Interviewer: What surface of the target does the binder cover?

Designer: An exposed strand and the hydrophobic side chains beside it, bordered by acidic loops. The target is a DUF2187 domain-containing protein from Bacillota.

Interviewer: The target sequence is MDIFYDPGKKIKVTFTDNQTLVGIVDHWTSAIDSEDGVQELTIMPVDGEFKDQLVNFNENEVEKIEIIK

The starting design, an 80-residue minibinder, is MIFLVVGLEGPVRVRPSIRKDEENPNDYIVNLEFVDDEGLSVTLTVYKPRYVFEVGGYEIEVERGRNRIIVRIRDLRRLQ

The predicted pose of the binder on its target:
């Protein structure tokens, strides 16, 4: 699953355990640059428990991603 | 599944990453690349519930929960 989004995009991420986060993309790491050979995404949630913190996850943890205007 | 959550106190930029420790499959390896401090990269193995330590002028607190690892980074040079 491709999880590339430009920094600054607002997205809603649904994880494989049904958790969700809404946040601003901070950084994307390609599978080639990743130590585990999988894409990574770092976002800064806009609300909730992790508001204004960095959250890092990889493509295997993502069920879907939706762009929010 | 395990999220890596990084909280920053001060004007610090970091690129976090997390991976499973292949040699100890119940443990995770966290890497913190400090963008503004060239050559400073912190790699740690998360195997116990909570750590606090200092490196490169930063205080780093690591807390392991059920489905997340929380890292808090504090720039000691700006706070003291």

How do they meet?

Designer: The binder's first strand pairs with that target strand, its Leu4 and Val6 making backbone hydrogen bonds to target Asn56 and Leu54. Its second strand adds contacts alongside. All structures and outcomes here come from computation rather than measurement.

Interviewer: Does V5W+P16H weaken or strengthen the starting design's grip?

Designer: It greatly weakens the predicted grip. Binder Val5 sits against target Phe50, Gln53 and Val55, and binder Pro16 against target Thr42 and Leu54. The variant has no reliable bound structure. Larger rings may crowd these sites, but neither swap can be blamed alone.

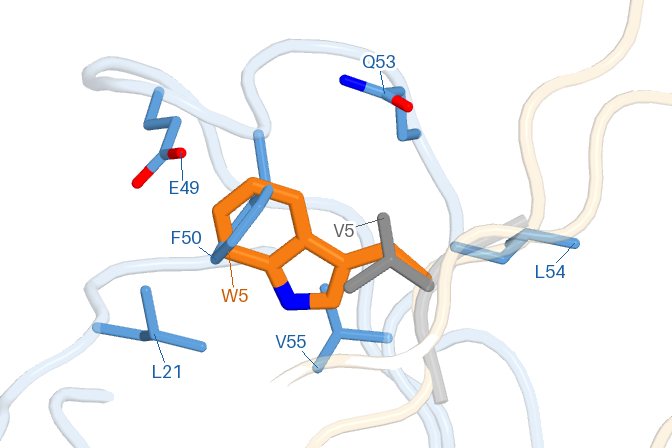
V5W is overlaid on the earlier pose near target Phe50, Gln53 and Val55, with the old side chain gray, the new one orange and target residues blue. Throughout, dashed lines are the polar contacts of just the one model drawn; the description keeps to bonds found in a majority of the models.

Interviewer: Does M1P+F3L help or hurt?

Designer: It helps in the prediction, and becomes the running best. At the binder's tip, Pro1 keeps methionine's contacts with target Asp17 and Glu61 but leaves Phe15. Binder Leu3 keeps target Phe15 and Val55 but leaves Gln19, while binder Ile2 gains a backbone hydrogen bond to target Glu61. The smaller pair may seat the tip better.

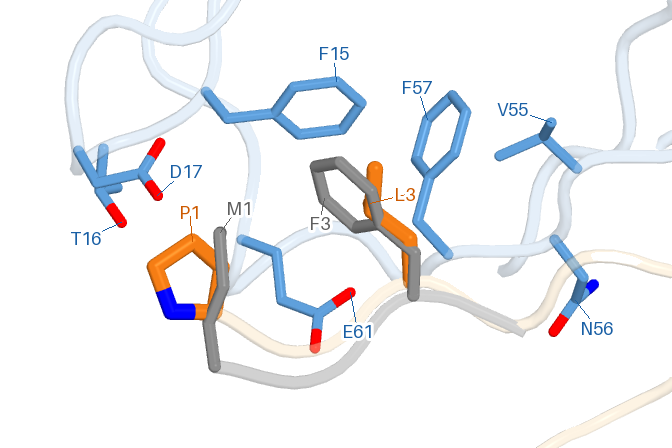
M1P+F3L is shown with target Phe15, Asp17, Val55 and Glu61.

Interviewer: Does V6L give better affinity than the running best has?

Designer: No, far poorer predicted affinity. Binder Val6 pairs its backbone with target Leu54, and with leucine the binder's placement becomes uncertain. Valine branches close to the backbone, which favors strands and may support this pairing.

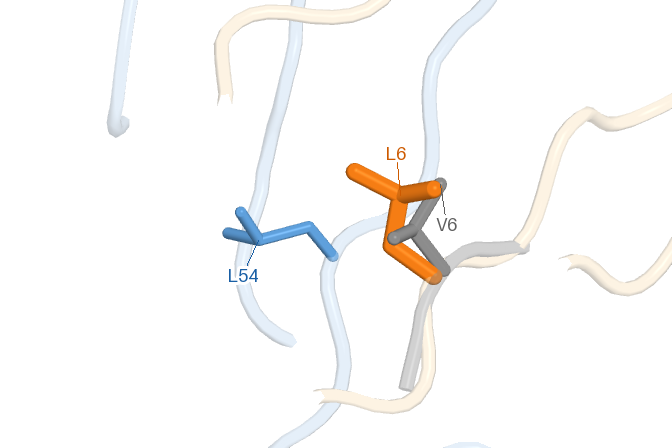
V6L is shown beside target Leu54.

Interviewer: Does V6L+S17A+N67Q weaken or strengthen the grip?

Designer: It weakens the modelled grip sharply, leaving no dependable pose. Binder Ser17 only grazes target Glu40 and Asn56, as binder Asn67 does target Asp17 and Gln19. V6L alone is enough for such a loss, so this says little about the other swaps.

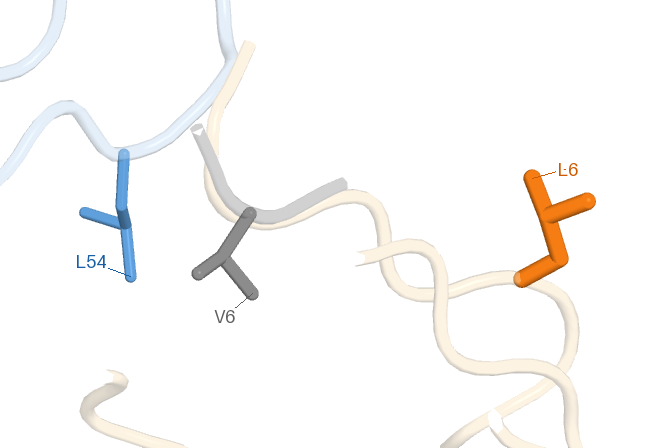
V6L is overlaid on the earlier pose beside target Leu54.

Interviewer: Does G65R help or hurt?

Designer: It hurts predicted binding. Neither residue in this binder loop touches the target steadily. Elsewhere, binder Pro16 loses packing against target Asn56, and binder Arg68 gains target Phe50. The contacts offer no clear explanation.

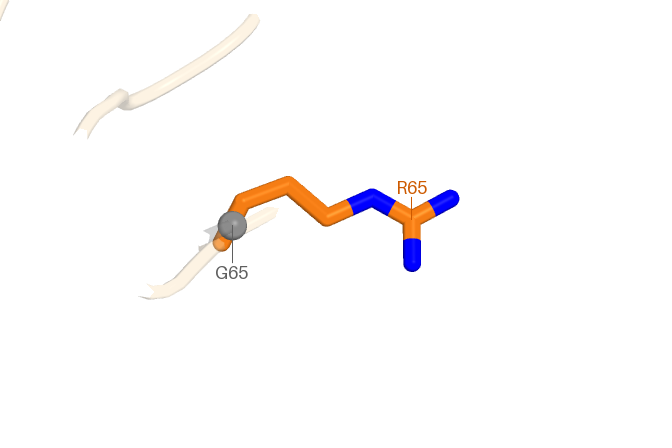
G65R is shown with no target residue close enough to draw.

Interviewer: Does V5T improve affinity over the running best?

Designer: No, computed affinity is much poorer, and no convincing complex forms. Threonine has nearly valine's shape but replaces a methyl with a hydroxyl, which is probably costly to bury against target Phe50 and Val55.

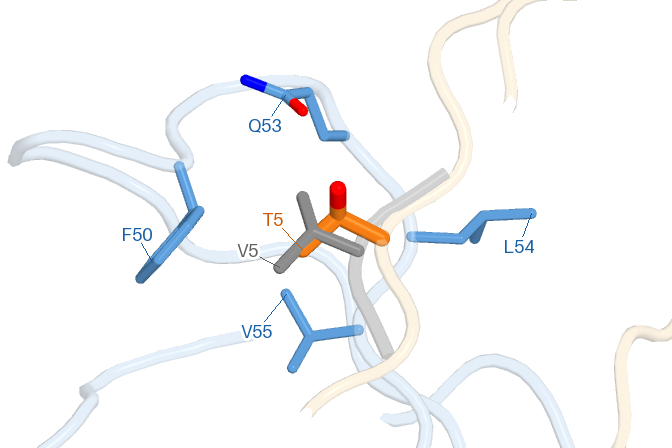
V5T is shown with target Phe50, Gln53 and Val55.

Interviewer: Does L3K+I18L loosen or tighten the grip?

Designer: It loosens the predicted grip. Binder Lys3 still meets target Phe15 but loses Val55, and binder Leu18, in the second strand, lacks isoleucine's backbone hydrogen bond to target Asn56. A charge may suit that hydrophobic patch poorly, though either swap could be responsible.

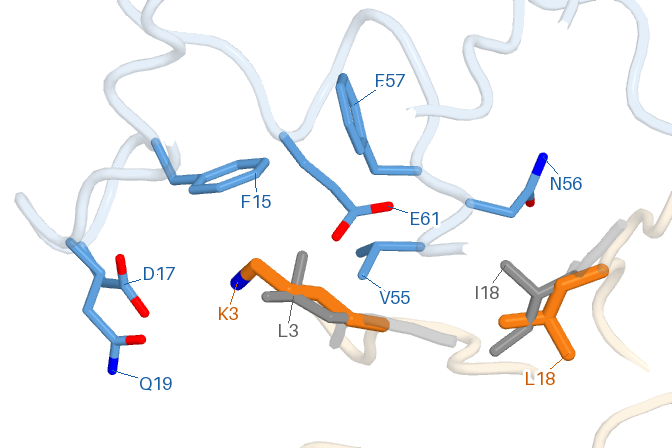
L3K+I18L is shown with target Phe15, Val55 and Asn56.

Interviewer: Does I2V+I18M+L40V help or hurt?

Designer: It helps computed binding, and all three swaps carry forward. The backbone hydrogen bond from binder position 18 moves from target Asn56 to Glu40. Binder Pro1, Leu3 and Lys20 gain contacts with target Phe15, Phe57 and Asp36, respectively. These may outweigh losing the bond from binder position 2 to target Glu61 and the salt bridge from binder Arg68 to target Glu49. Binder position 40 makes no steady contact either way, and no single swap can take the credit.

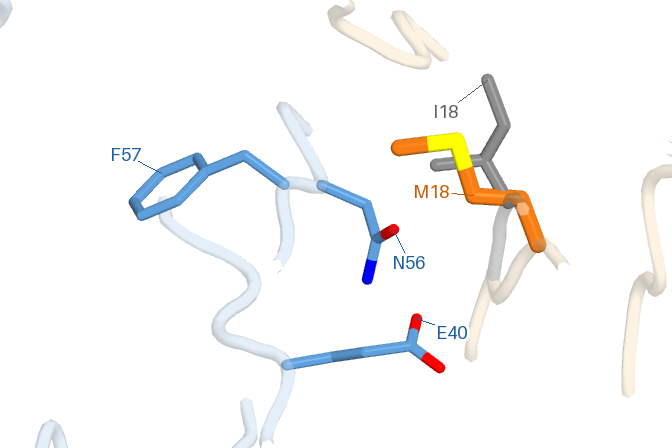
I18M is shown with target Glu40, Asn56 and Phe57.

Interviewer: Does L4I+Y28E give better affinity than this new running best?

Designer: No, expected affinity is far poorer, with no trustworthy pose. Binder Leu4 both bonds to and rests against target Asn56, while binder Tyr28 only brushes target Asn58. Altered branching could disturb the paired strand, or the new charge could unsettle the binder's fold.

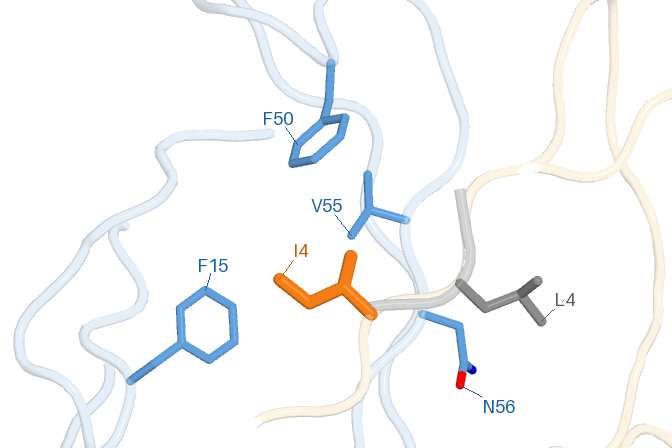
L4I is shown with target Val55 and Asn56.

Interviewer: Does P1M+V2I+G7N weaken or strengthen the grip?

Designer: It weakens it in the model. Binder Met1 adds contact with target Asp17, and binder position 2 stays marginal. Binder Asn7 packs against and hydrogen bonds to target Gln53, which glycine hardly reaches. Even the salt bridge to target Glu49 returns, so the contacts do not explain the loss.

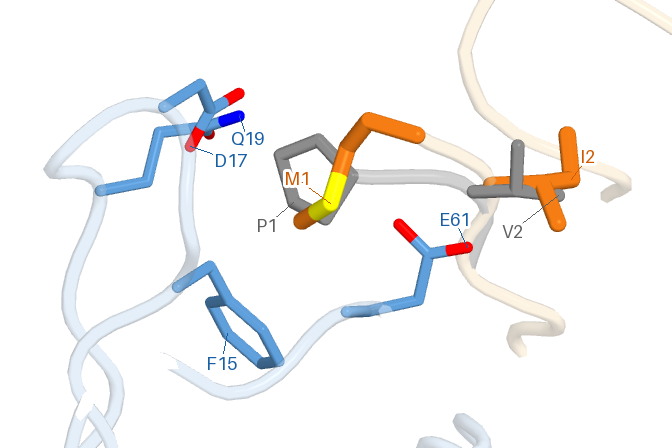
P1M+V2I is shown with target Phe15, Asp17 and Glu61.

Interviewer: Does L4H+L8M+R68N help or hurt?

Designer: It badly hurts predicted binding, and the binder cannot be placed with confidence. Beforehand, its Leu4 pairs with target Asn56, its Leu8 skims target Leu54, and its Arg68 leans on target Phe50. A polar ring in the paired strand is one plausible cause.

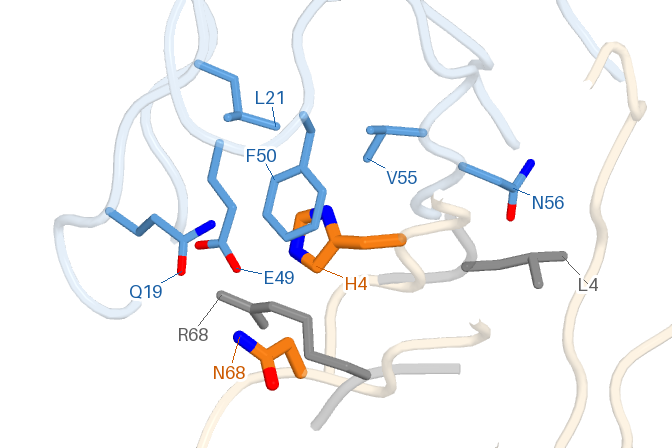
L4H+R68N is shown with target Glu49, Phe50 and Asn56.

Interviewer: Does G7Q+P16W bring better affinity?

Designer: No, much poorer modelled affinity, without a credible bound arrangement. Binder Gly7 has little contact to lose, but binder Pro16 fits against target Thr42 and bonds through its backbone to target Asn56. Tryptophan may be too bulky there, although glutamine could contribute.

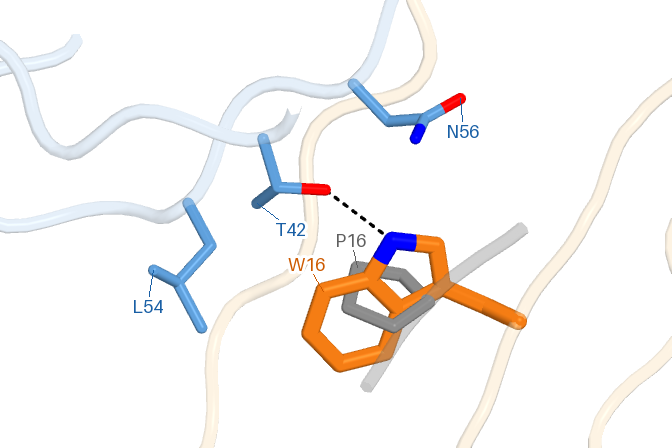
P16W is shown with target Thr42, Leu54 and Asn56.

Interviewer: Does G7S weaken or strengthen the grip?

Designer: It strengthens the predicted grip and joins the running best. Binder Ser7 now rests on target Gln53, and the binder's tip regains target Asp17 and the hydrogen bond to Glu61, though contacts with target Glu40 and Phe57 slip. Serine may steady the strand better than flexible glycine. Reaching Gln53 is no guarantee, since the asparagine variant does that too.

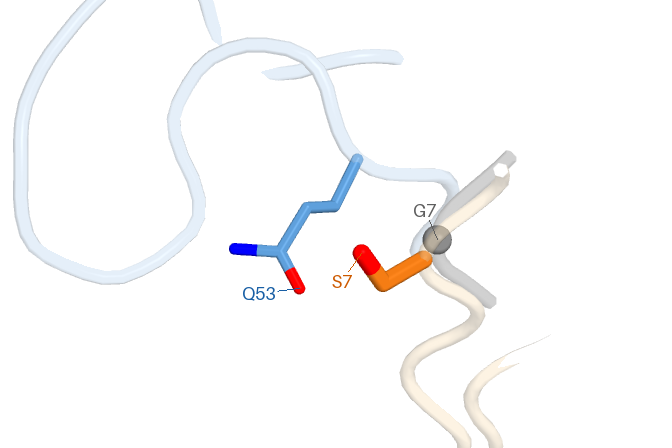
G7S is shown beside target Gln53.

Interviewer: Does P1D+R15D+P16F help or hurt?

Designer: It hurts severely in the prediction, which settles on no clear pose. The swaps alter the binder's contact points with target Phe15, Asp17 and Glu61 at position 1, His27 at position 15, and Thr42 and Asn56 at position 16. Both added bulk and negative charge near an acidic target could matter.

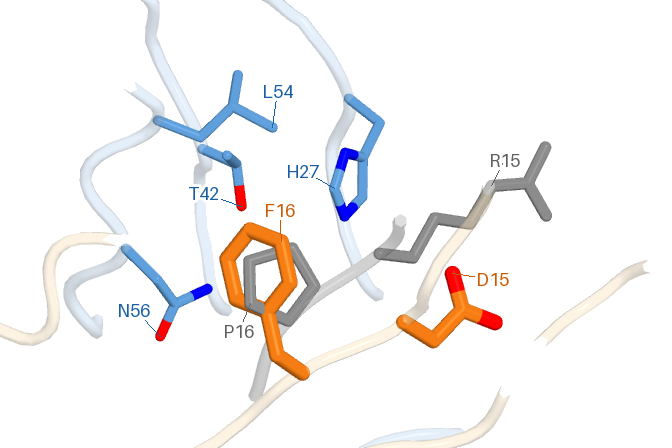
R15D+P16F is shown with target His27, Thr42 and Asn56.

Interviewer: Does V5P give better affinity than the running best has?

Designer: No, far poorer computed affinity. Valine's fit against target Phe50, Gln53 and Val55 gives way to an uncertain placement. Proline lacks a backbone amide hydrogen and probably distorts the strand between binder Leu4 and Val6, which both pair with the target.

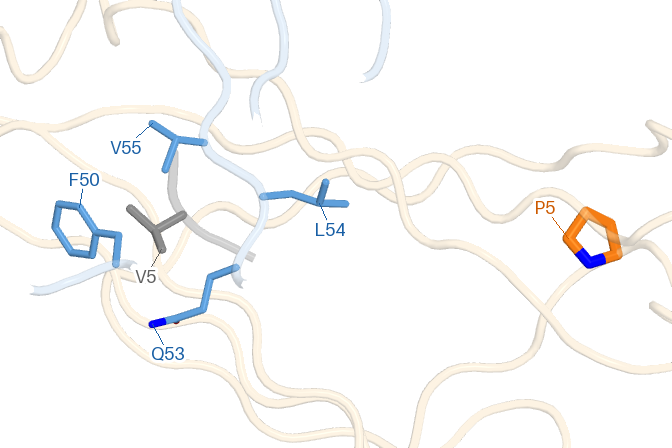
V5P is overlaid on the earlier pose near target Phe50, Gln53 and Val55.

Interviewer: Does P1D alone loosen or tighten the grip?

Designer: It loosens the expected grip. Binder Asp1 hydrogen bonds to target Thr16 but gives up proline's packing and lies near the like-charged target Asp17. Binder Val2 also loses its bond to target Glu61. Repulsion and lost packing probably outweigh the new bond.

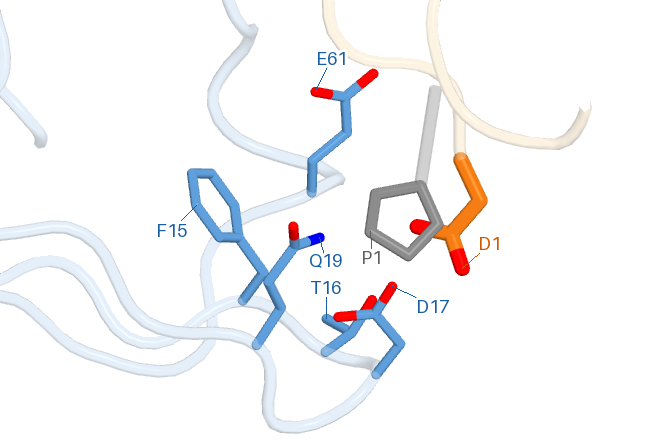
P1D is shown with target Phe15, Thr16, Asp17 and Glu61.

Interviewer: Does L4S+V14N help or hurt?

Designer: It hurts modelled binding greatly, and no reliable complex emerges. Serine offers less than binder Leu4 to lay against target Asn56. Binder Val14 only lightly touches target Asp26 and Leu54, but making either position polar might destabilize the binder's strands.

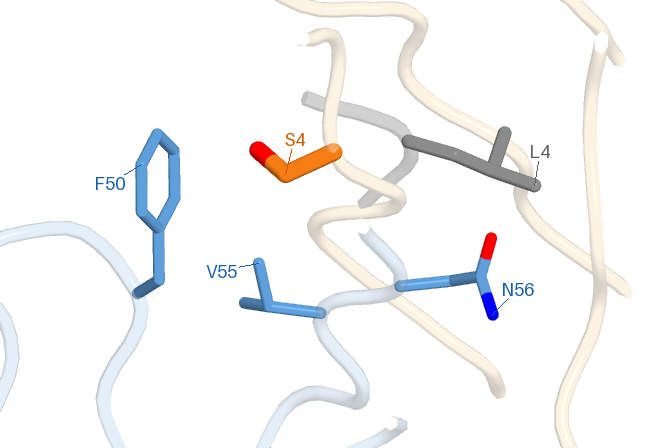
L4S is overlaid on the earlier pose near target Phe50, Val55 and Asn56.

Interviewer: Does L4Y+K20Y improve affinity?

Designer: No, predicted affinity falls steeply, and the pose is unresolved. Binder Lys20 scarcely meets target Asp36, so suspicion falls on replacing binder Leu4 opposite target Asn56. Isoleucine, histidine, serine and tyrosine there all accompany large losses, suggesting that leucine's particular shape matters, though each comes with other swaps.

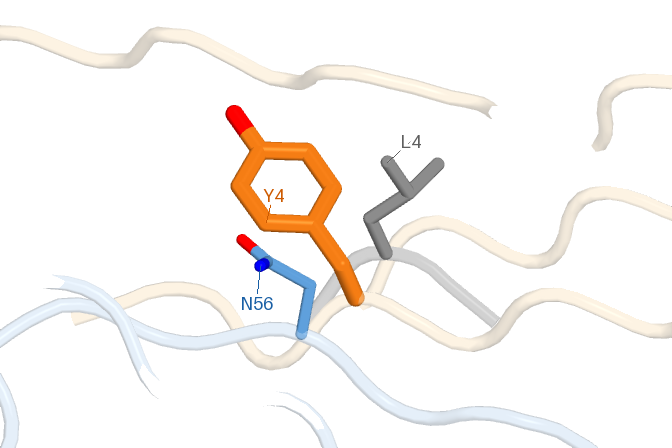
L4Y is shown beside target Asn56.

Interviewer: Does R15L weaken or strengthen the grip?

Designer: It weakens the computed grip. Binder Leu15 touches target His27 as arginine does. Elsewhere, contacts with target Phe50 and Phe57 appear, while binder Val2 loses its bond to target Glu61. Arginine's charge may suit this acidic target, but the local contacts do not settle it.

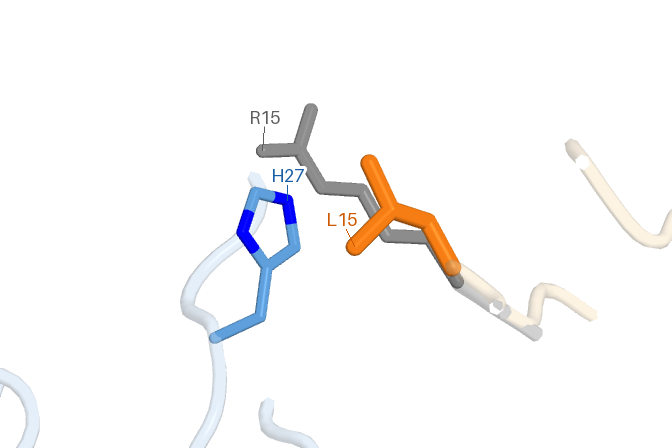
R15L is shown beside target His27.

Interviewer: Which design comes out best overall?

Designer: The one carrying M1P+I2V+F3L+G7S+I18M+L40V, predicted to bind far better than the start, with a confidently modelled interface. Its sequence is PVLLVVSLEGPVRVRPSMRKDEENPNDYIVNLEFVDDEGVSVTLTVYKPRYVFEVGGYEIEVERGRNRIIVRIRDLRRLQ

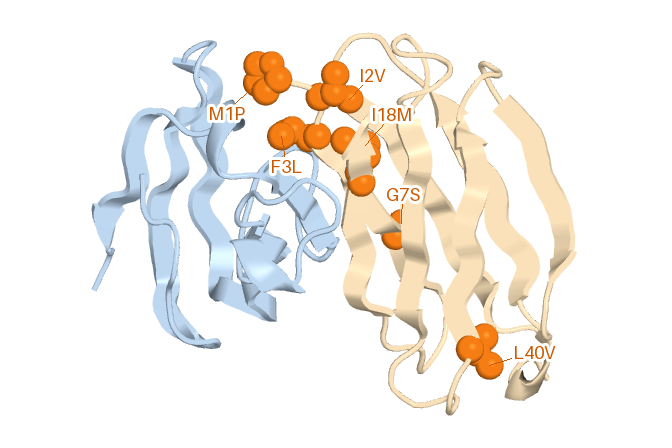
The final complex is shown with the target pale blue, the binder pale orange and side chains that differ from the start as orange spheres.

Interviewer: What does this target want from a binder?

Designer: The predictions favor an intact strand of binder Leu4, Val5 and Val6, pairing with target Asn56 and Leu54 and setting a small hydrophobic side chain against target Phe50 and Val55. Around it, they favor compact nonpolar residues like binder Pro1 and Leu3 near target Phe15, and serine over glycine at binder position 7, beside target Gln53. In the second strand, they favor keeping binder Arg15 by target His27 and binder Pro16 by target Thr42 and Asn56.

Single swaps argue against threonine or proline at binder position 5, leucine at 6 or 15, and aspartate at 1. Combined swaps suggest, less firmly, avoiding large rings at 5 or 16, lysine at 3, and replacements for Leu4. Extra hydrogen bonds or salt bridges at the edges do not ensure better predicted binding, so the fit of the paired strand comes first.